Biochemist: The target is a DUF5069 domain-containing protein from the Terrabacteria group: MSPENNSSSEEEFQPRPRDLVIGGIPWIARMSDKARAKANGSIGEYIYPCPVDRRVLAELGISAEEFLAMSVQVETDAALVEQVRERRQNPPEAVDA

The starting nanobody, numbered sequentially, is: DVQLVESGGGLVQPGGSLRLSCAASESLSSLKNMAWYRQGPGEQRELVAVIFDNGNTYYADSVKGRFTISRDNAKNMVYLLMSNLRPEDTAVYYCNRLTRSPWGQGTQVTVSS

Co-folded model of the target and the binder:
Amino acid sequence: MSPENNSSSEEEFQPRPRDLVIGGIPWIARMSDKARAKANGSIGEYIYPCPVDRRVLAELGISAEEFLAMSVQVETDAALVEQVRERRQNPPEAVDA
Amino acid sequence: DVQLVESGGGLVQPGGSLRLSCAASESLSSLKNMAWYRQGPGEQRELVAVIFDNGNTYYADSVKGRFTISRDNAKNMVYLLMSNLRPEDTAVYYCNRLTRSPWGQGTQVTVSS
Repeated sequence: MSPENNSSSEEEFQPRPRDLVIGGIPWIARMSDKARAKANGSIGEYIYPCPVDRRVLAELGISAEEFLAMSVQVETDAALVEQVRERRQNPPEAVDA
Repeated sequence: DVQLVESGGGLVQPGGSLRLSCAASESLSSLKNMAWYRQGPGEQRELVAVIFDNGNTYYADSVKGRFTISRDNAKNMVYLLMSNLRPEDTAVYYCNRLTRSPWGQGTQVTVSS
């Protein structure tokens, strides 16, 4: 179990704050914490993708499963930001929300 | 522009197996993370599996334990070994980079008795 949140209590997963911005992109720090927690079974009472996650993902053109895959692969916020930016440079022709 | 050509689809009975292949026009080391997607009749295209540049893999819950993604960098090939196939796996299967390139034609997999 290797959650990427820095402030979580030992017993309960807690993602980073809603207003944290990384690489000029709001929400994705928190969303990536939830995605990783879902992938390793530690998400607890949090929901991924929640309604806000779905709206953000739609704006980014990235599906919830794609973002989860990106989140589990990267080791740093900077690497996550790079993947999100690269994806936005290749706009989808038939991307599912 | 990267060109990706999918092959290996076909008609198979439930419980059967198929191996899909994806030929890439550029080296896989330059393409990085590769993935398989599928689109069933009347459905949206969905992620099935990813093979990351470091060799790690990711699978959608619906295929875990049944599908295996792999890559052969020397041949510029990505594979999807599908086992214990179910009618729900019927779809056109596409490979792509996780950061997306234009889609190929895909390869049809039909699981039917």

Structural biologist: The structures are computed, so every effect on binding is a prediction rather than a measurement.

Biochemist: The binder's F52, in CDR2, rests against the target's A69 and Q73. Is F52G worth synthesizing for tighter binding?

Structural biologist: Likely yes: the predicted gain is large, and it becomes the running best. G52 only grazes Q73, but the binder's V50 now packs against that residue, while its N56 and L98 gain backbone hydrogen bonds to the target's Q73 and R87. Removing the ring probably lets the binder settle closer.

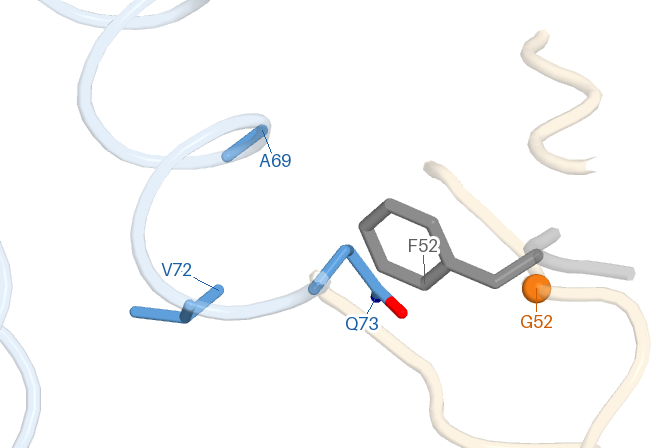
F52G near the target's A69, V72 and Q73, with the old side chain gray, the new one orange and target residues blue. The close-ups each come from a single predicted structure, whose polar contacts are dashed; the text goes by what most predictions agree on, which may be fewer bonds.

Biochemist: Y58, also in CDR2, hydrogen-bonds to the target's E65 and packs against E65, L68 and A69. Does Y58F strengthen or weaken the complex?

Structural biologist: Neither, as modelled, so tyrosine stays. Phenylalanine loses E65 but keeps L68 and A69, suggesting that the hydroxyl contributes little.

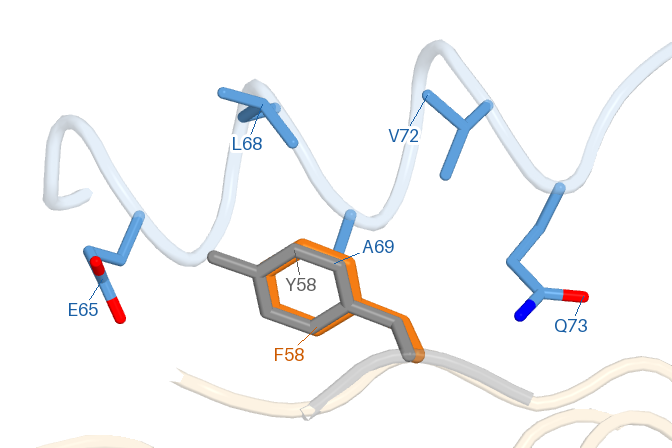
Y58F beside the target's E65, L68 and A69.

Biochemist: In CDR3, L98 contacts the target's A69 and M70, besides its backbone bond to R87. What does L98V do to binding?

Structural biologist: Decline, predicted to be steep. The mutant has no reliable pose, so I can only infer that shorter, beta-branched valine fits this hydrophobic patch poorly.

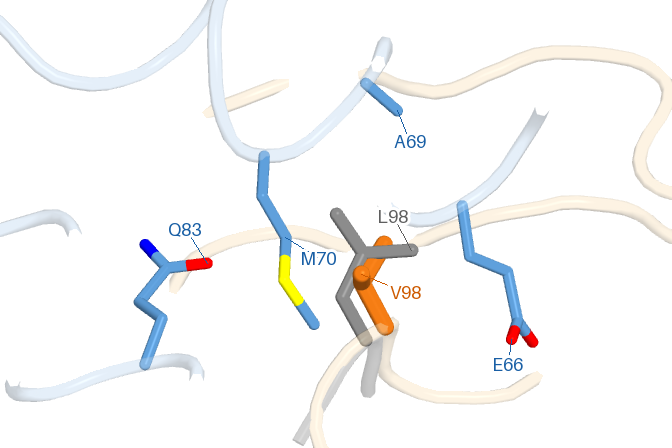
L98V with the target's E66, A69, M70 and Q83.

Biochemist: Its neighbour T99 lies against the target's Q83 and E86 and makes a backbone hydrogen bond to N90. Does T99S strengthen the binder's hold?

Structural biologist: No, predicted binding gets much weaker. The pose shifts, and serine hydrogen-bonds to the target's E66 instead. Threonine's methyl group may help seat the loop.

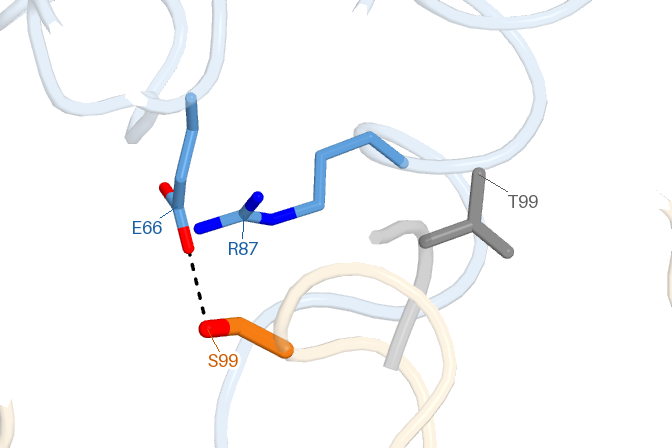
T99S near the target's E66 and R87, with the old binder laid onto the new pose.

Biochemist: Back to L98, on the target's A69 and M70. How would you summarise L98E?

Structural biologist: Greatly reduced binding in the prediction, with no dependable pose. A carboxylate is probably costly to bury there, especially near the target's acidic E66.

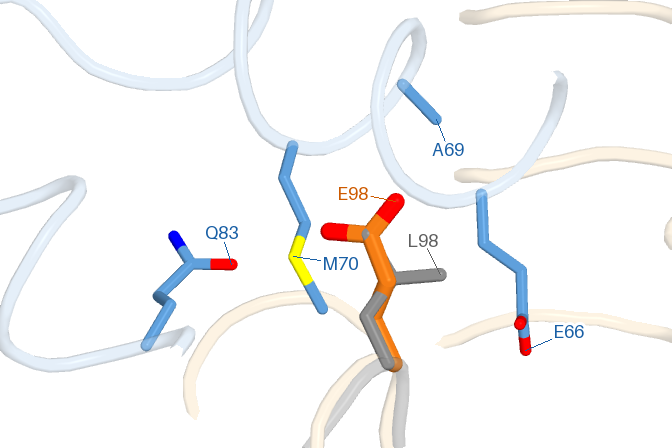
L98E laid onto the earlier pose, near the target's E66, A69 and M70.

Biochemist: R100, in CDR3, forms a salt bridge with the target's E66, packs against R87 despite their like charges, and has a backbone bond to N90. True or false: R100N costs some binding.

Structural biologist: True, the model predicts a loss. Asparagine touches the target's R87 and P92, but both bonds disappear, which apparently outweighs any relief from repulsion.

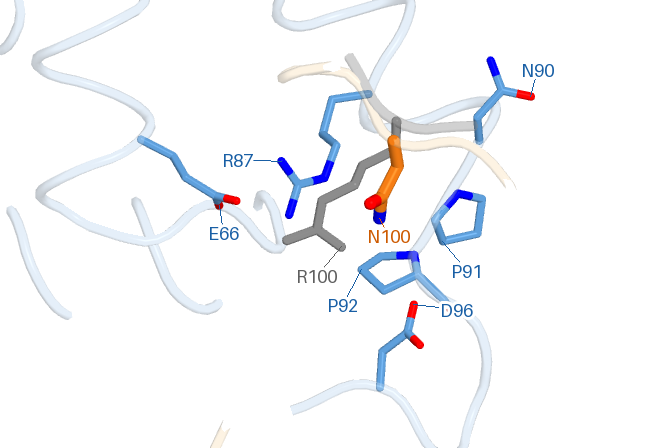
R100N among the target's E66, R87, N90 and P92.

Biochemist: V50, in CDR2, packs against the target's Q73. Would V50M be worth making?

Structural biologist: No, it is expected to bind far worse. Methionine reaches the target's A69 as well as Q73, and the binder's N54 hydrogen-bonds to the Q73 backbone, but T99 loses the target's Q83. Extra bulk here may disturb the seating of CDR3.

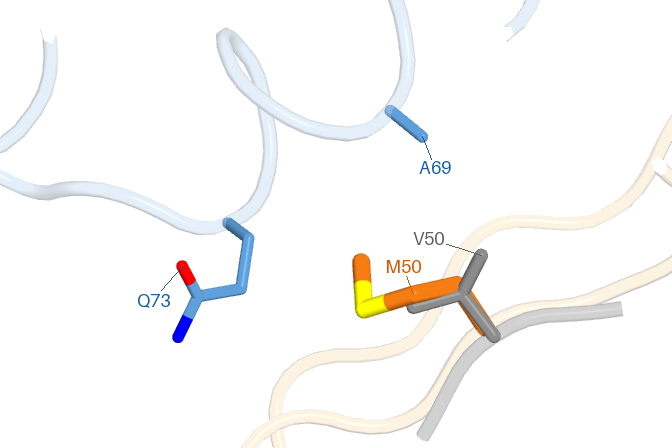
V50M beside the target's A69 and Q73.

Biochemist: Take T99 again, against the target's Q83 and E86. Does T99R make the complex stronger or weaker?

Structural biologist: Much weaker, by prediction. In a shifted pose, arginine pairs with the target's E66, bonds to the G61 backbone and touches P92, but sits near positive R87. The binder's V50 and G52 gain contacts, while L98 loses the target's A69 and R100 loses its salt bridge. The two binder arginines may compete for E66.

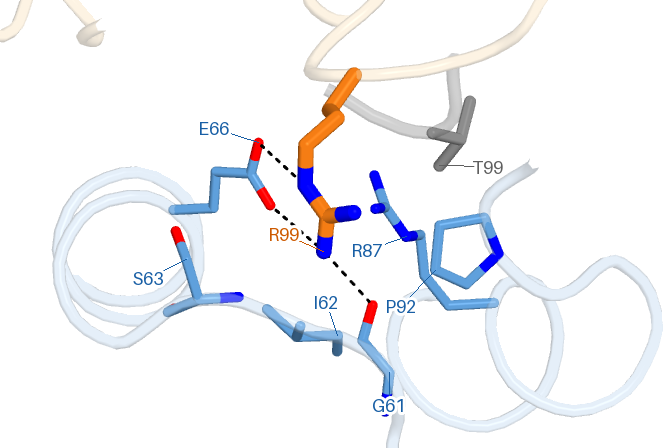
T99R near the target's G61, E66, R87 and P92, with the old binder laid onto the new pose.

Biochemist: The binder's G52 just brushes the target's Q73. A verdict on G52E?

Structural biologist: Decline, and a large computed one. No convincing pose emerges; there is probably too little room for glutamate.

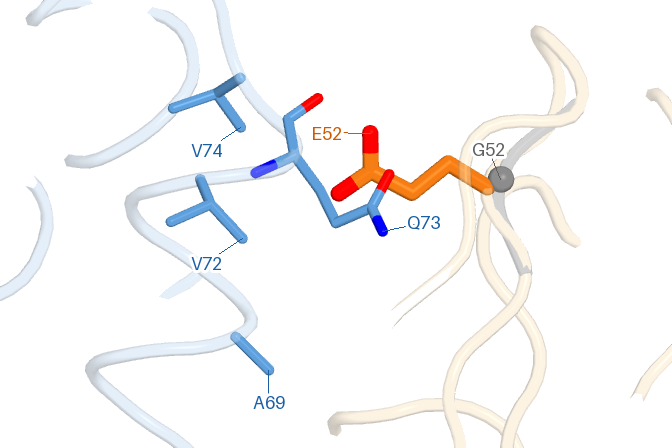
G52E laid onto the earlier pose, near the target's A69, V72 and Q73.

Biochemist: R100 contacts the target's E66, R87 and N90. Does R100T tighten the grip?

Structural biologist: No, the modelled grip is far weaker. Threonine hardly reaches the target's E86 and N90, and the binder's Y58 stops packing against E65. A short, neutral side chain seems unable to replace the salt bridge.

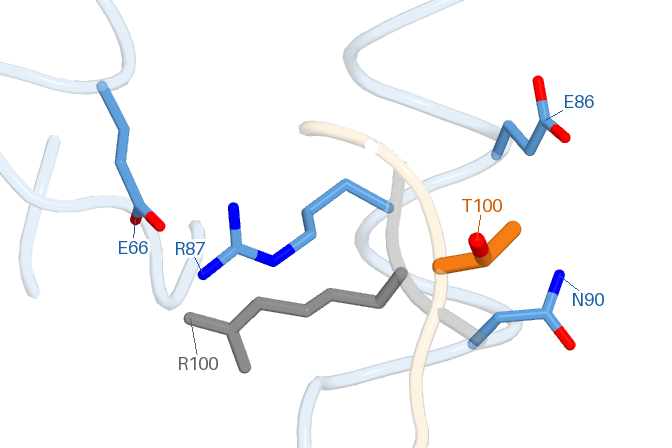
R100T with the target's E66, E86, R87 and N90.

Biochemist: Y58 covers the target's E65, L68 and A69. What is your summary of Y58K?

Structural biologist: Sharply reduced predicted binding, without a trustworthy pose. Lysine could in principle pair with E65, but since phenylalanine is tolerated, the aromatic ring is probably what counts.

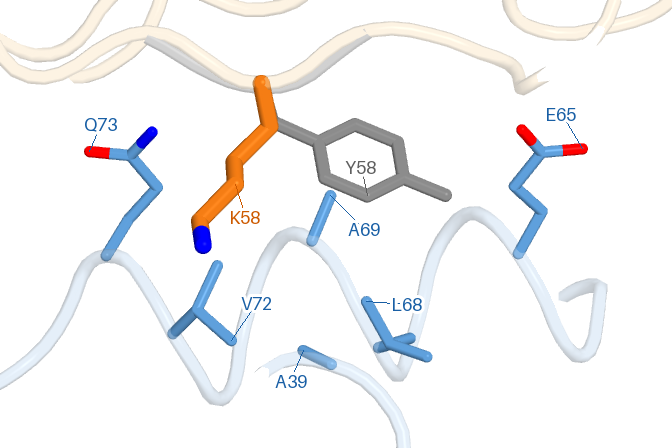
Y58K laid onto the earlier pose, near the target's E65, L68 and A69.

Biochemist: L98 sits on the target's A69 and M70. True or false: L98Y gives up some binding.

Structural biologist: True, a great deal in the prediction, and the pose is uncertain. Tyrosine may be too bulky. With valine and glutamate also faring badly, the site seems to need leucine's shape as well as its hydrophobicity.

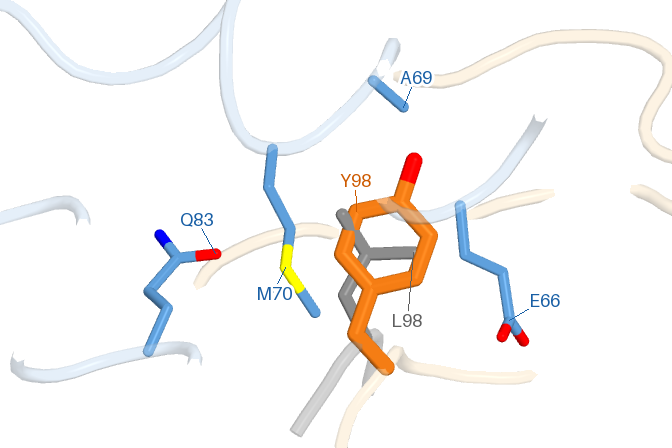
L98Y with the target's E66, A69, M70 and Q83.

Biochemist: T99 packs against the target's Q83 and E86. Is T99I a candidate for synthesis?

Structural biologist: No, its predicted binding is far worse. Isoleucine keeps that packing and adds the target's M70 and R87, while the binder's Y58 gains V72. The backbone bond to N90 goes, but the contacts don't explain so large a drop.

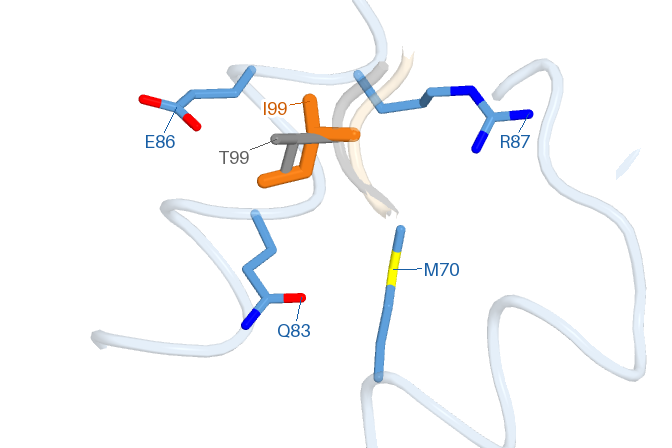
T99I among the target's M70, Q83, E86 and R87.

Biochemist: N56, in CDR2, has a backbone hydrogen bond to the target's Q73. Does N56K strengthen or weaken the complex?

Structural biologist: It strengthens the modelled complex, and the running best now carries F52G and N56K. Lysine keeps that bond, packs along Q73, hydrogen-bonds to the target's V72 backbone and forms a salt bridge with E75. The binder's Y58 also gains V72. A long, positive side chain likely suits this acidic edge.

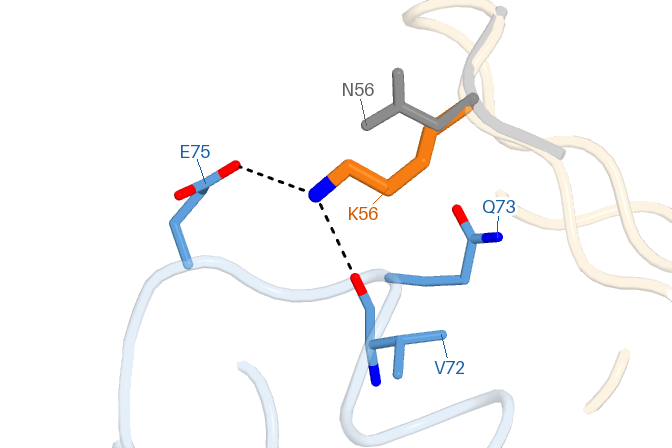
N56K beside the target's V72, Q73 and E75.

Biochemist: In that design, G52 still only skims the target's Q73. Your word for G52T?

Structural biologist: Decline, computed to be severe, with no credible pose. Phenylalanine, glutamate and threonine all trail glycine, which suggests a need for space or backbone flexibility.

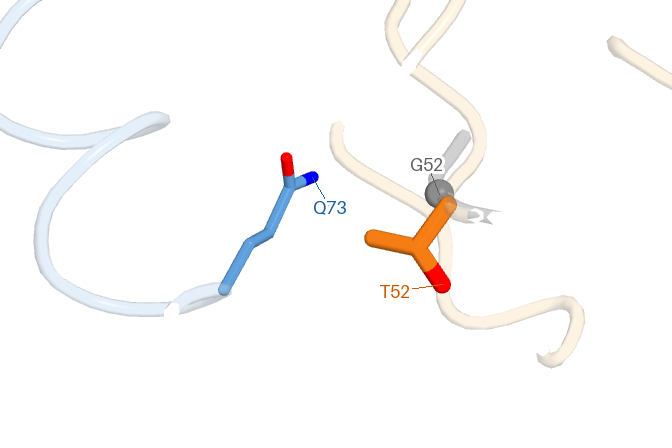
G52T beside the target's Q73.

Biochemist: R100 still pairs with the target's E66 and leans on R87. Does R100G improve the hold?

Structural biologist: No, predicted binding weakens. Glycine scarcely contacts R87. The binder's K56 also loses its V72 bond and Q73 packing, and Y58 its E65 bond, so removing this anchor may loosen CDR2 too.

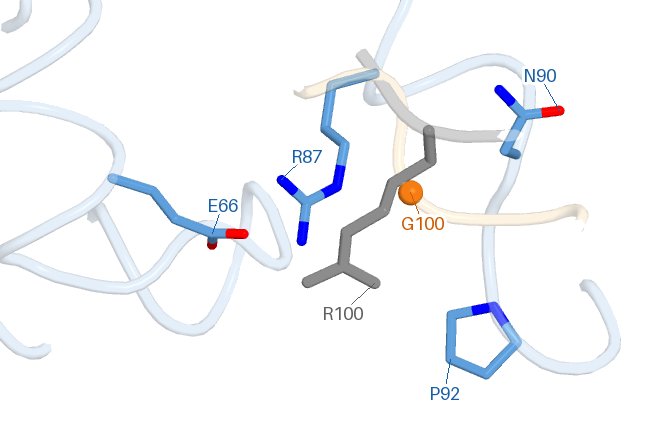
R100G with the target's E66, R87, N90 and P92.

Biochemist: And how would you sum up R100K, at that same contact with the target's E66 and R87?

Structural biologist: Reduced binding, as predicted. Lysine keeps the salt bridge and packing and adds a backbone bond to the target's N90, so the contacts don't account for it. Charge alone seems insufficient; arginine's flat guanidinium group may matter.

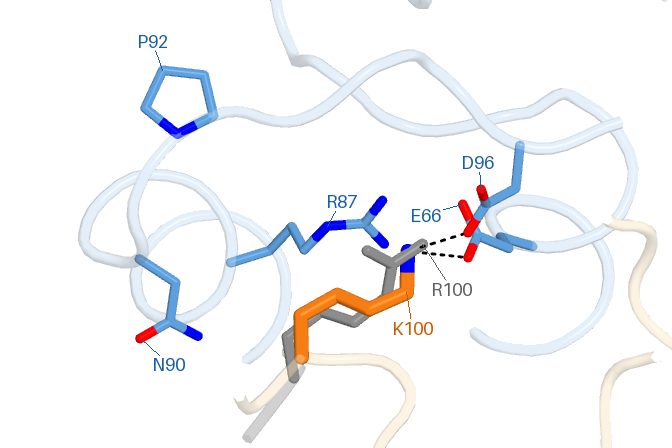
R100K near the target's E66, R87 and N90.

Biochemist: With K56 present, T99 packs against the target's Q83 and E86. True or false: T99S costs binding in this background.

Structural biologist: True, the predicted loss is again large, this time with no reliable pose. As serine, isoleucine and arginine all fall short, threonine's combination of small size, branching and polarity may be what fits.

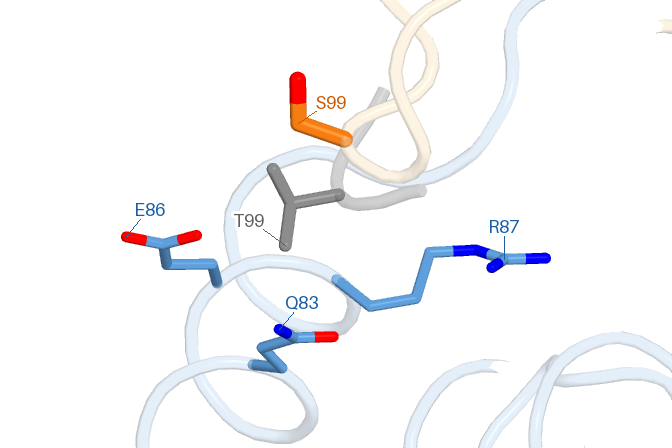
T99S with the target's Q83, E86 and R87.

Biochemist: Which design comes out best overall?

Structural biologist: The one with F52G and N56K. It is predicted to bind far better than the start, with moderate confidence in its interface. Its sequence is: DVQLVESGGGLVQPGGSLRLSCAASESLSSLKNMAWYRQGPGEQRELVAVIGDNGKTYYADSVKGRFTISRDNAKNMVYLLMSNLRPEDTAVYYCNRLTRSPWGQGTQVTVSS

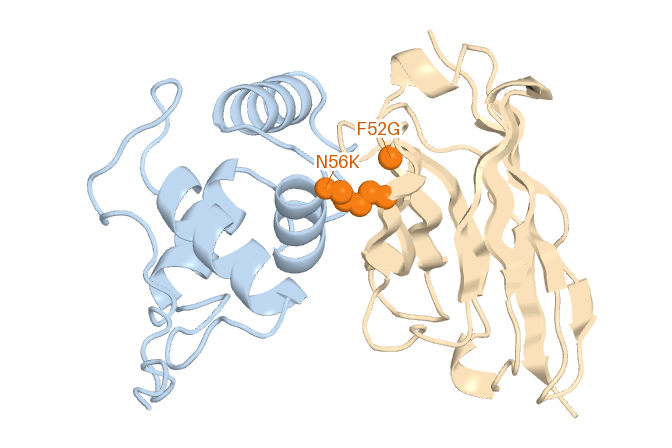
The final complex, with the target pale blue, the binder pale orange and side chains that differ from the start as orange spheres.

Biochemist: What does this target want from a binder?

Structural biologist: The predictions favor positive side chains that reach its glutamates: binder K56 for E75, and R100, specifically arginine, for E66. They favor an aromatic ring at binder position 58 over the target's L68, A69 and V72, leucine at 98 on A69 and M70, and threonine at 99 against Q83 and E86. Near the target's Q73, the binder does best with compact V50 and glycine at 52.

The binder's R97 also pairs with the target's E86, its Y37 and L47 meet E66, and its N33 touches Q73, though no mutant tests them. The models argue against added bulk at binder positions 50 and 52, lysine at 58, and even conservative replacements at 98 to 100. Extra contacts alone do not guarantee better predicted binding.